# Tuning a nanobody against Mycobacterial persistence regulator A

The target is Mycobacterial persistence regulator A from Betaproteobacteria, possibly just one domain of it, and the binder is a 126-residue nanobody. All structures and outcomes here are computed; none has been measured.

Target sequence: MVMIADDSKVVRVKTSRLLTAHRYQVLMAEDGLDAARQIEISAPDVLVTDVDMPGMNGLQLSRQLRDNPRTAHLPIIMVTSDNEQLRADAAAAGVNVVLGKPYPEEQLISHIQQLLRSQAGA

Starting nanobody: DVQLVESGGGLVQAGGSLRLSCAASGFTFSTADMYWGRQAPGKGREWVSGIVARTGSIAYASSVKGRFTISRDNAKNTLYLQMNNLKPEDTALYYCVKGEMVYDPSTGIYLPISYWGQGTQVTVSS

Backbone model:
């Protein structure tokens, strides 16, 4: 189960098609607040989030998840077009992976697989 | 070396209480996120309760909420689980768990890693 949080419908659909083609079940959230609400009900196995979202941005969402014991170790991949200054902020917010746009589709899949393997203790 | 040593398990009648302790060493306890997990016979590991070090935020699995209380004593490097109104379904090996994010320089990512103790057996008879 992979959640995609992005305020762009085009990006959500494109990313969802990629993940579905690799046999992942996909949840979509239209912004950080929507993601937080859905996660409170049922947490995904990995969150793929954009940085720039209305209400609650990707960094704020990440910090909130790290402060909740149920989601404190939820793997978070942050996708962004601005990569260098953001990396320090993302690390401070507890983000596991910063992935710069444009990215090779296999790189997103590889990161998801690596994060899922670390959760299984293998 | 991270060391987590659980104690306080035992045999107890349904409706009874037990208090589990976890003695921690080999890391800075006060800044570590800690949680309890359990594994019932023939089942997978289950998250039971956790506490985030930065904020002190606490959460419980729905199956134990209202009956179990997690706490920590940073001066003693000890994590506790007070278990009240125990049920036969609570029978399990209980583990103290330390969460950690480990930087992997070969890939440049932070990996979520868990360190588990050896466990303490809790058996609840009907």
């Amino acid at each position: 189960m992979v959640m995609i949080a992005d305020d762009s419908k085009v990006v959500r659909v494109k990313t969802s098609r990629l993940l579905t083609a690799h046999r992942y079940q996909v949840l979509m959230a239209e912004d950080g607040l929507d993601a937080a609400r859905q996660i409170e009900i049922s947490a995904p196995d990995v969150l793929v989030t954009d940085v720039d979202m209305p209400g609650m941005n990707g960094l704020q969402l990440s910090r909130q998840l790290r402060d909740n014991p149920r989601t404190a170790h939820l793997p978070i991949i942050m996708v962004t077009s601005d990569n260098e200054q953001l990396r320090a902020d993302a690390a401070a917010a507890g983000v596991n992976v910063v992935l710069g746009k444009p990215y090779p589709e296999e790189q997103l899949i590889s990161h998801i697989q690596q994060l899922l393997r670390s959760q299984a203790g293998a | 070396d991270v060391q987590l040593v659980e104690s306080g398990g035992g045999l107890v009648q349904a409706g009874g209480s037990l208090r589990l302790s976890c003695a921690a060493s080999g890391f800075t306890f006060s800044t570590a996120d800690m949680y309890w997990g359990r594994q019932a016979p023939g089942k997978g590991r289950e998250w039971v309760s956790g506490i985030v070090a930065r904020t002190g935020s606490i959460a419980y699995a729905s199956s134990v909420k209202g009956r179990f209380t997690i706490s920590r004593d940073n001066a003693k490097n000890t994590l506790y689980l007070q278990m009240n109104n125990l049920k036969p379904e609570d029978t399990a090996l209980y583990y103290c768990v330390k969460g950690e994010m480990v930087y992997d320089p070969s890939t440049g990512i932070y990996l979520p890693i868990s360190y588990w103790g050896q466990g303490t057996q809790v058996t609840v008879s009907s």

Numbering is sequential along each chain and follows no antibody scheme.

The starting design sits across two patches. Its CDR2 and framework W47 and Y60 meet the target's D67, P69 and R70, where a helix ends in a loop. Its CDR3 stretches from the target's R66 and H73, past N96 and V97, to the helix carrying Q114, S118 and Q119. Each candidate is made from, and compared with, the best design so far, called the parent.

## 1. Position 57

S to P at position 57 sends computed binding sharply down. The CDR2 serine rests against the target's P69, whereas the proline candidate has no reliable pose. Proline restricts the backbone and removes its NH, which may distort the loop. The parent stays.

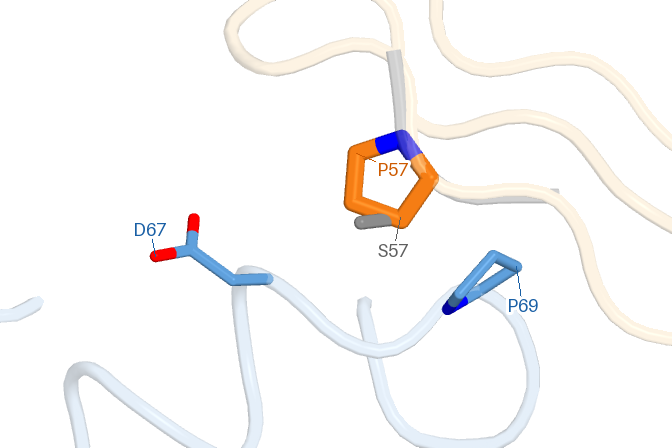
S to P at position 57 near target D67 and P69, with the old side chain gray, the new one orange and target residues blue. Throughout, dashed lines are the polar contacts of just the one model drawn; the text follows the consensus of the predictions, so the two can differ.

## 2. Position 111

With L to D at position 111, the modelled interaction gets weaker. Like leucine, aspartate lies against the target's Q114 and S118, and it adds hydrogen bonds to both. However, the binder's Y60 and P112 lose backbone hydrogen bonds to target R70 and S118. The new bonds probably cannot repay these losses and the cost of partly burying a charge. Leucine stays.

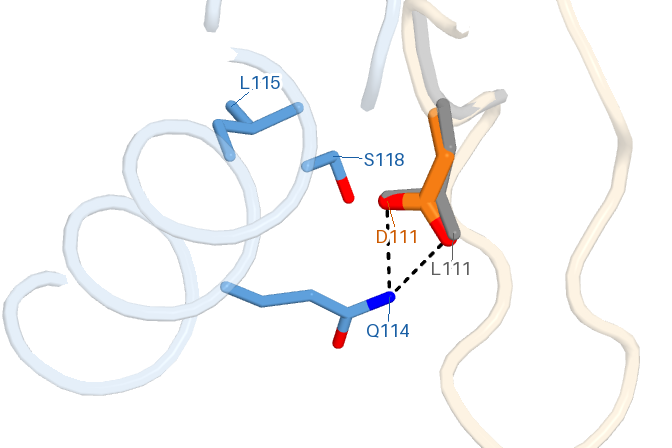
L to D at position 111, with target Q114, L115 and S118.

## 3. Position 54

R to K at position 54 lowers computed binding. The CDR2 arginine forms a salt bridge with the target's D67, despite lying near the positive R63. Lysine keeps the charge but makes no lasting contact, and binder M101 loses touch with target R66. Arginine's longer reach may suit the bridge better, and the parent is kept.

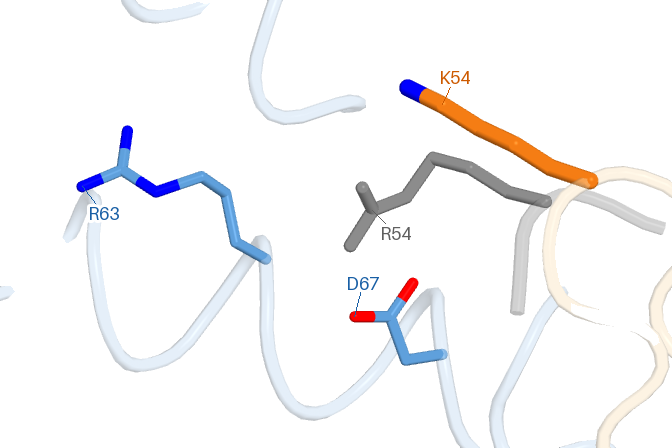
R to K at position 54, with target R63 and D67.

## 4. Position 52

V to A at position 52 weakens the modelled interaction. Valine touches the target's D67 and P69, but alanine reaches only P69, and binder Y60 loses its backbone hydrogen bond to target R70. The smaller side chain probably leaves this part of CDR2 underfilled. Valine remains.

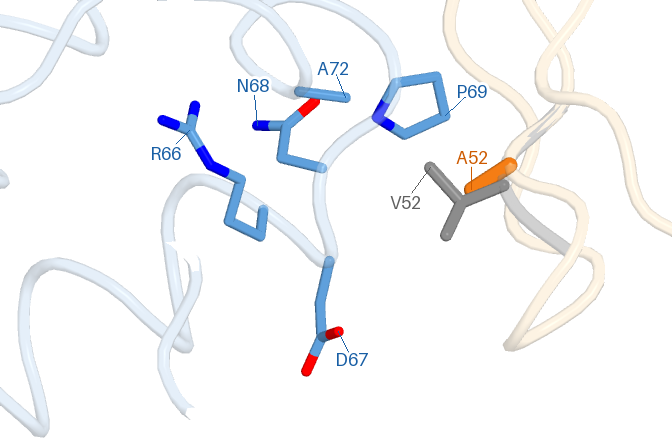
V to A at position 52, with target R66, D67, N68, P69 and A72.

## 5. Position 100

After E to P at position 100, computed binding falls steeply. The glutamate only grazes the target's H73, yet its replacement leaves no trustworthy pose. So slight a contact suggests that the damage lies in the shape of CDR3. The mutation is dropped.

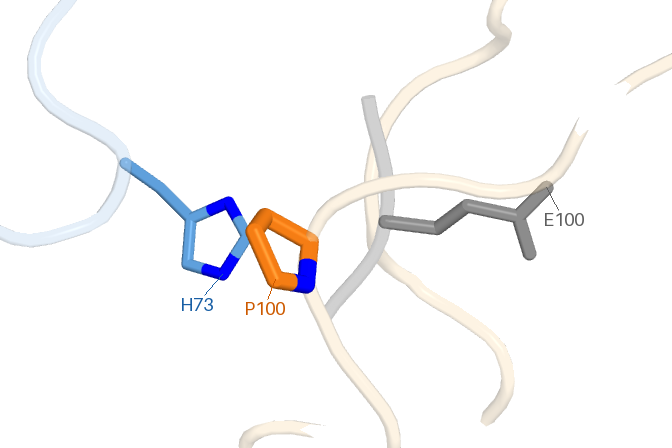
E to P at position 100 near target H73, with the candidate laid onto the parent's pose.

## 6. Position 110

Y to L at position 110 makes the modelled interaction weaker. The backbone hydrogen bonds with the target's N96 survive, but the side chain trades contact with target A91 for G94. Tyrosine's longer, flat side chain seems to cover this surface better, and it stays.

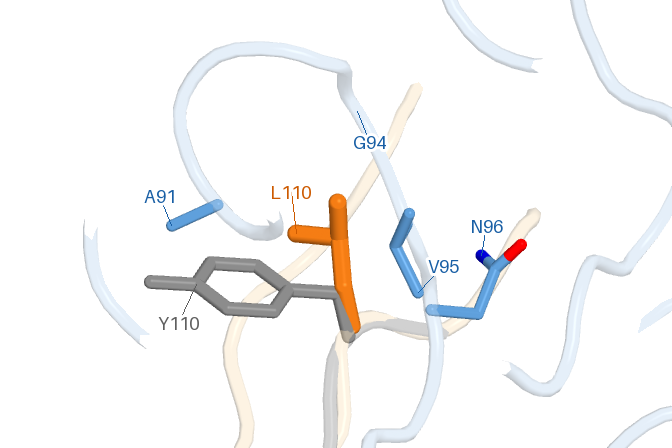
Y to L at position 110, with target A91, G94, V95 and N96.

## 7. Position 55

With T to Y at position 55, computed binding goes down. Both residues touch the target's D67, so the ring gains no new partner. Meanwhile, binder R54 loses its salt bridge to D67, and binder M101 its contact with target R66. The extra bulk may disturb its neighbours. Threonine is retained.

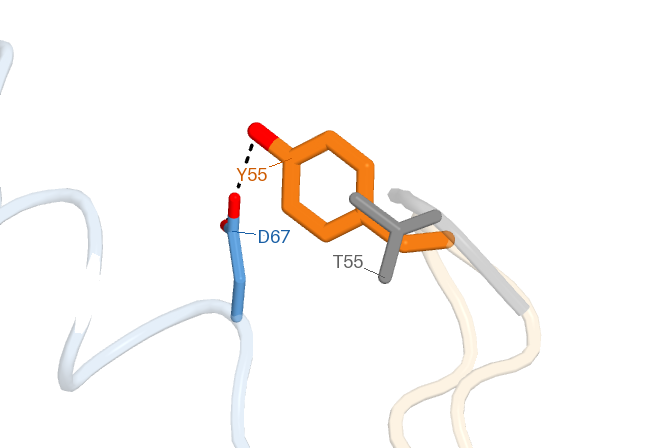
T to Y at position 55, with target D67.

## 8. Position 101

M to R at position 101 raises computed binding. Methionine lies against the target's R66 and H73. Arginine keeps R66 and exchanges H73 for G94, while binder P112 gains contact with target S118. The added packing may outweigh placing a positive charge near R66, though the contacts offer no clear explanation. This candidate becomes the parent.

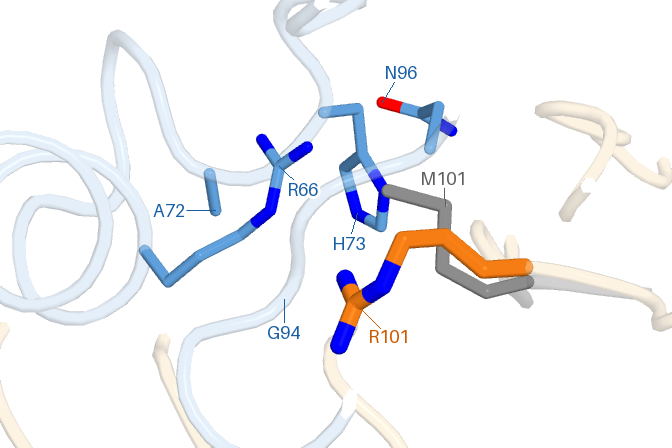
M to R at position 101, with target R66, A72, H73, G94 and N96.

## 9. Position 99

G to T at position 99 strengthens the modelled interaction. Glycine scarcely reaches the target's H73, whereas threonine sits against it. The small branched side chain probably fills a gap and may also steady the base of CDR3. It is carried forward alongside R101.

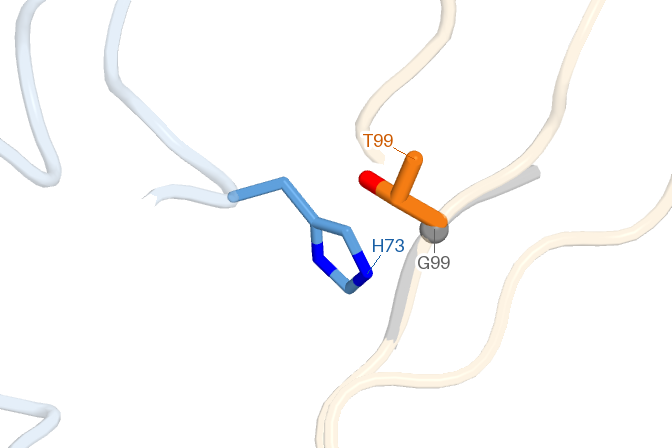
G to T at position 99, with target H73.

## 10. Positions 52, 101 and 110

Together, V to T at position 52, R to F at position 101 and Y to N at position 110 bring computed binding down. T52 keeps the target's P69 but loses D67 and N68. F101 swaps target G94 for H73, and N110 holds the backbone bonds to target N96 but gives up A91. The losses at 52 and 110 echo earlier candidates, although no single mutation can be blamed. The parent stands.

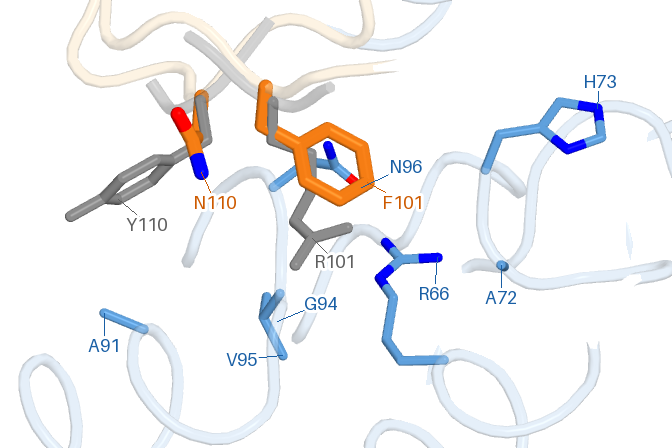
Y to N at position 110 and R to F at position 101, with target R66, A72, H73, A91, G94, V95 and N96.

## 11. Positions 54, 101 and 113

With R to K at position 54, R to H at position 101 and I to Y at position 113, the modelled interaction gets stronger. H101 lies against the target's R66 and H73 and hydrogen bonds to its N96 and the backbone of A72. A mostly neutral, polar ring plausibly suits a site beside an arginine. Y113 rests on target S118, which isoleucine only brushed, and binder S57 gains a hydrogen bond to the backbone of target D67.

Lysine again forfeits the salt bridge to D67. It was unfavorable alone and may simply be a passenger, but the credit cannot be divided. All three mutations enter the parent.

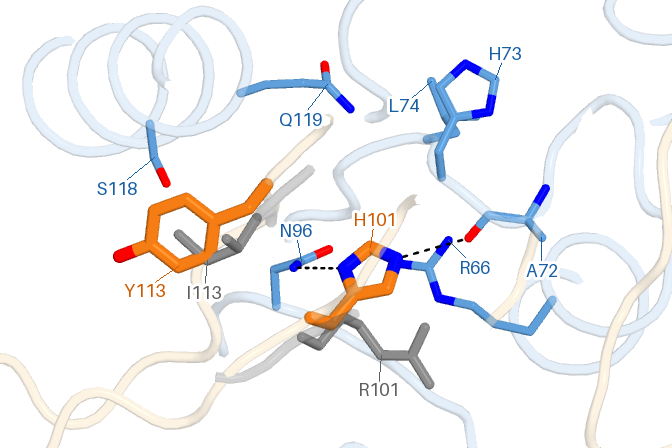
R to H at position 101 and I to Y at position 113, with target R66, A72, H73, L74, N96, S118 and Q119.

## 12. Positions 50, 57 and 110

Combining G to M at position 50, S to Q at position 57 and Y to L at position 110 makes computed binding plunge. No dependable pose emerges. In the parent, G50 and S57 both border the target's P69, so larger residues may crowd it, and L110 was already unfavorable alone. All three are discarded.

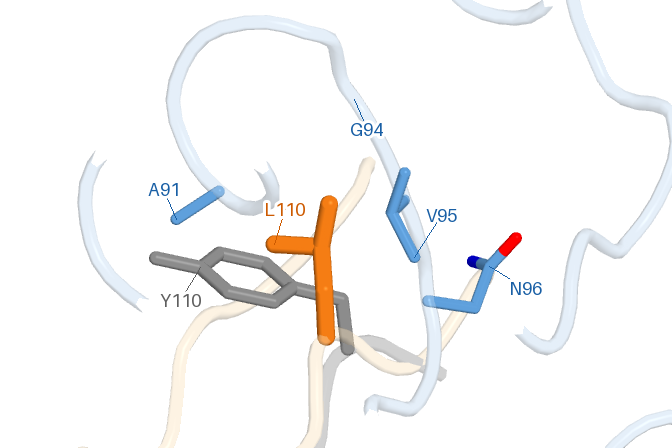
Y to L at position 110, with target A91, G94, V95 and N96.

## 13. Position 50

G to W at position 50 leaves the modelled interaction far weaker. Glycine only skims the target's P69, and with tryptophan the complex cannot be placed with confidence. A faint contact need not mean spare room: the ring probably collides with the target loop or the nanobody itself. Glycine stays.

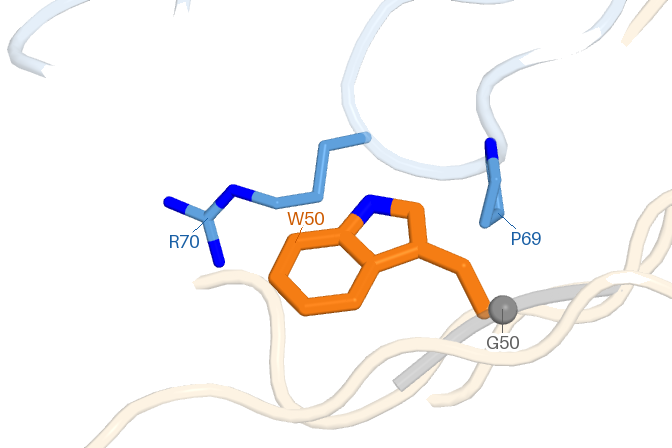
G to W at position 50, with target P69 and R70.

## 14. Positions 33, 101 and 111

D to N at position 33, H to R at position 101 and L to Y at position 111 leave computed binding about level. In CDR1, N33 grazes the target's A72 as aspartate did. R101 loses histidine's hydrogen bonds and its contact with target H73, while Y111 keeps target S118 but not Q114. The contacts do not explain why these losses cost so little. The parent is unchanged.

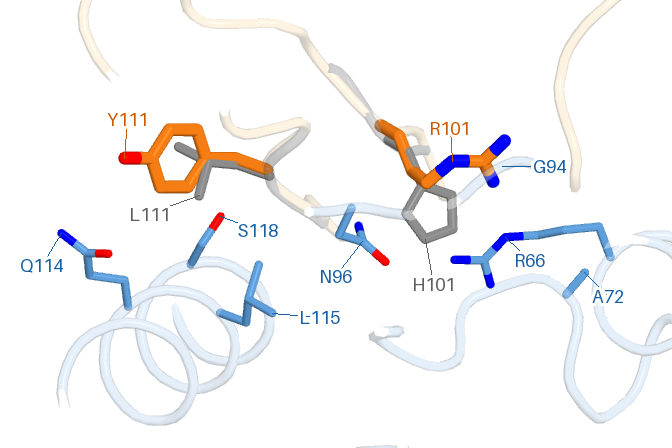
H to R at position 101 and L to Y at position 111, with target R66, A72, G94, N96, Q114, L115 and S118.

## 15. Positions 35, 109 and 111

With Y to N at position 35, I to L at position 109 and L to I at position 111, computed binding drops heavily. L109 adds contact with the target's H111, but I111 loses target Q114 and only brushes L115 and S118. Binder P112 also loses its backbone hydrogen bond with target Q119. CDR3 may sit less well on the helix, or Y35, which has no lasting target contact, may support the nanobody's own structure. None is kept.

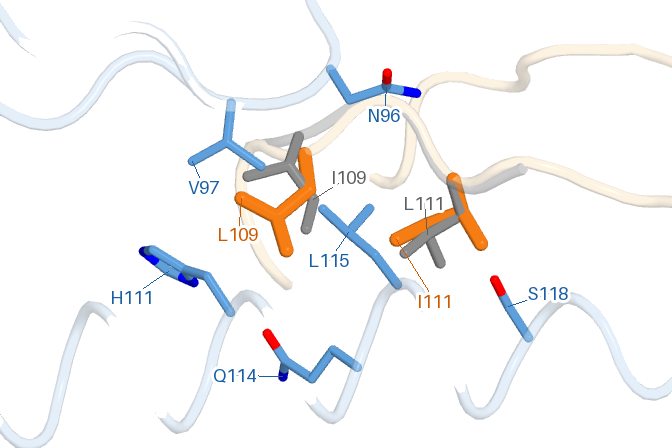
I to L at position 109 and L to I at position 111, with target N96, V97, H111, Q114, L115 and S118.

## 16. Positions 33, 50 and 110

D to S at position 33, G to N at position 50 and Y to H at position 110 greatly weaken the modelled interaction. There is no credible pose to inspect. Every replacement of G50 has ended this way, making crowding near the target's P69 a reasonable suspect, though the other mutations may contribute. The parent remains.

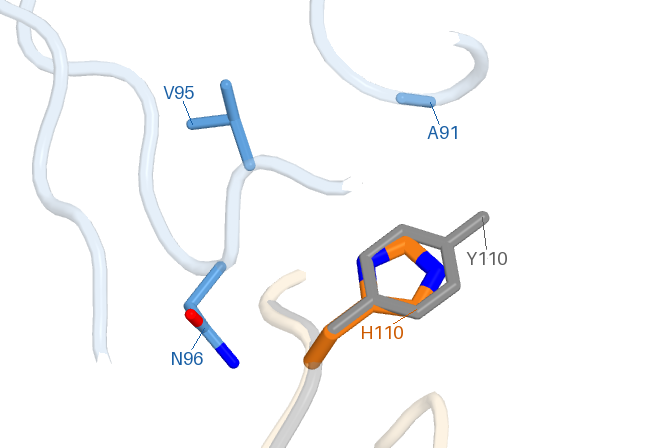
Y to H at position 110, with target A91, V95 and N96.

## 17. Position 31

T to S at position 31 leaves computed binding essentially unchanged. Neither CDR1 residue holds a contact with the target, so the methyl group probably matters little. Binder I109 loses touch with target Q114 at no evident cost. Threonine is kept.

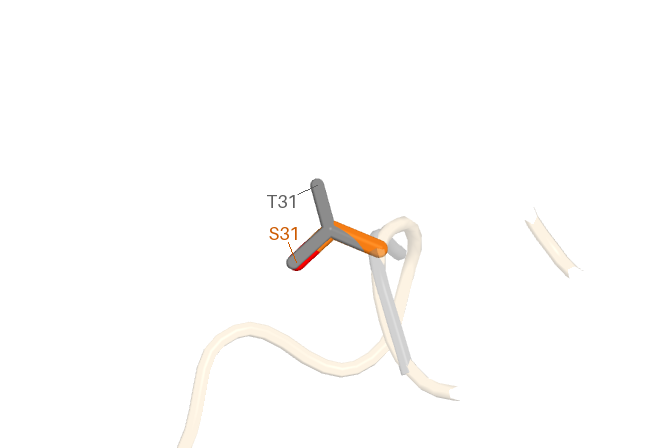
T to S at position 31, with no target residue near enough to draw.

## What the predictions favor

The best design is candidate 11, which differs from the start by K54, T99, H101 and Y113. Its modelled interaction is far stronger than the starting one, and its interface is predicted with confidence.

Final nanobody: DVQLVESGGGLVQAGGSLRLSCAASGFTFSTADMYWGRQAPGKGREWVSGIVAKTGSIAYASSVKGRFTISRDNAKNTLYLQMNNLKPEDTALYYCVKTEHVYDPSTGIYLPYSYWGQGTQVTVSS

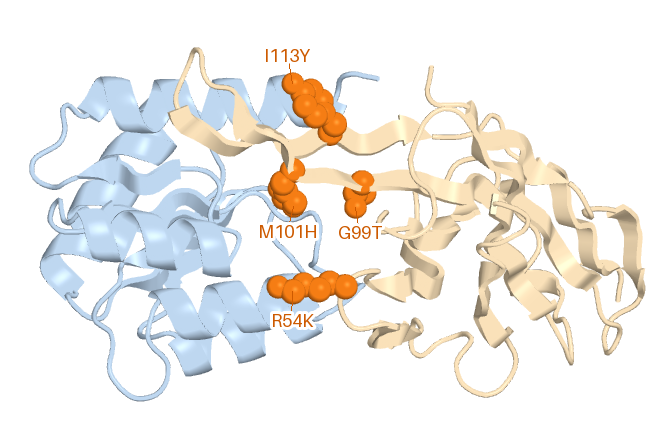
The final complex, with the target pale blue, the binder pale orange and the changed side chains as orange spheres.

Around the target's P69, the predictions favor a close fit from binder W47, S57 and A59, with valine's bulk at 52, a compact residue at 55 and glycine at 50. Arginine beats lysine at 54 in isolation, but its salt bridge proves dispensable.

Beside the target's H73, they favor a small side chain over glycine at binder position 99. At 101, arginine improves on methionine, and the best design has a hydrogen-bonding histidine. Further along CDR3, they favor tyrosine at 110, reaching target A91 while its backbone pairs with N96. Largely nonpolar I109, L111, P112 and Y113 cover the target's V97 and the helix from Q114 to Q119.

The changes to avoid are proline at binder positions 57 and 100, enlargement at 50 or 55, shrinkage at 52 or 110, and aspartate at 111, even though it adds hydrogen bonds.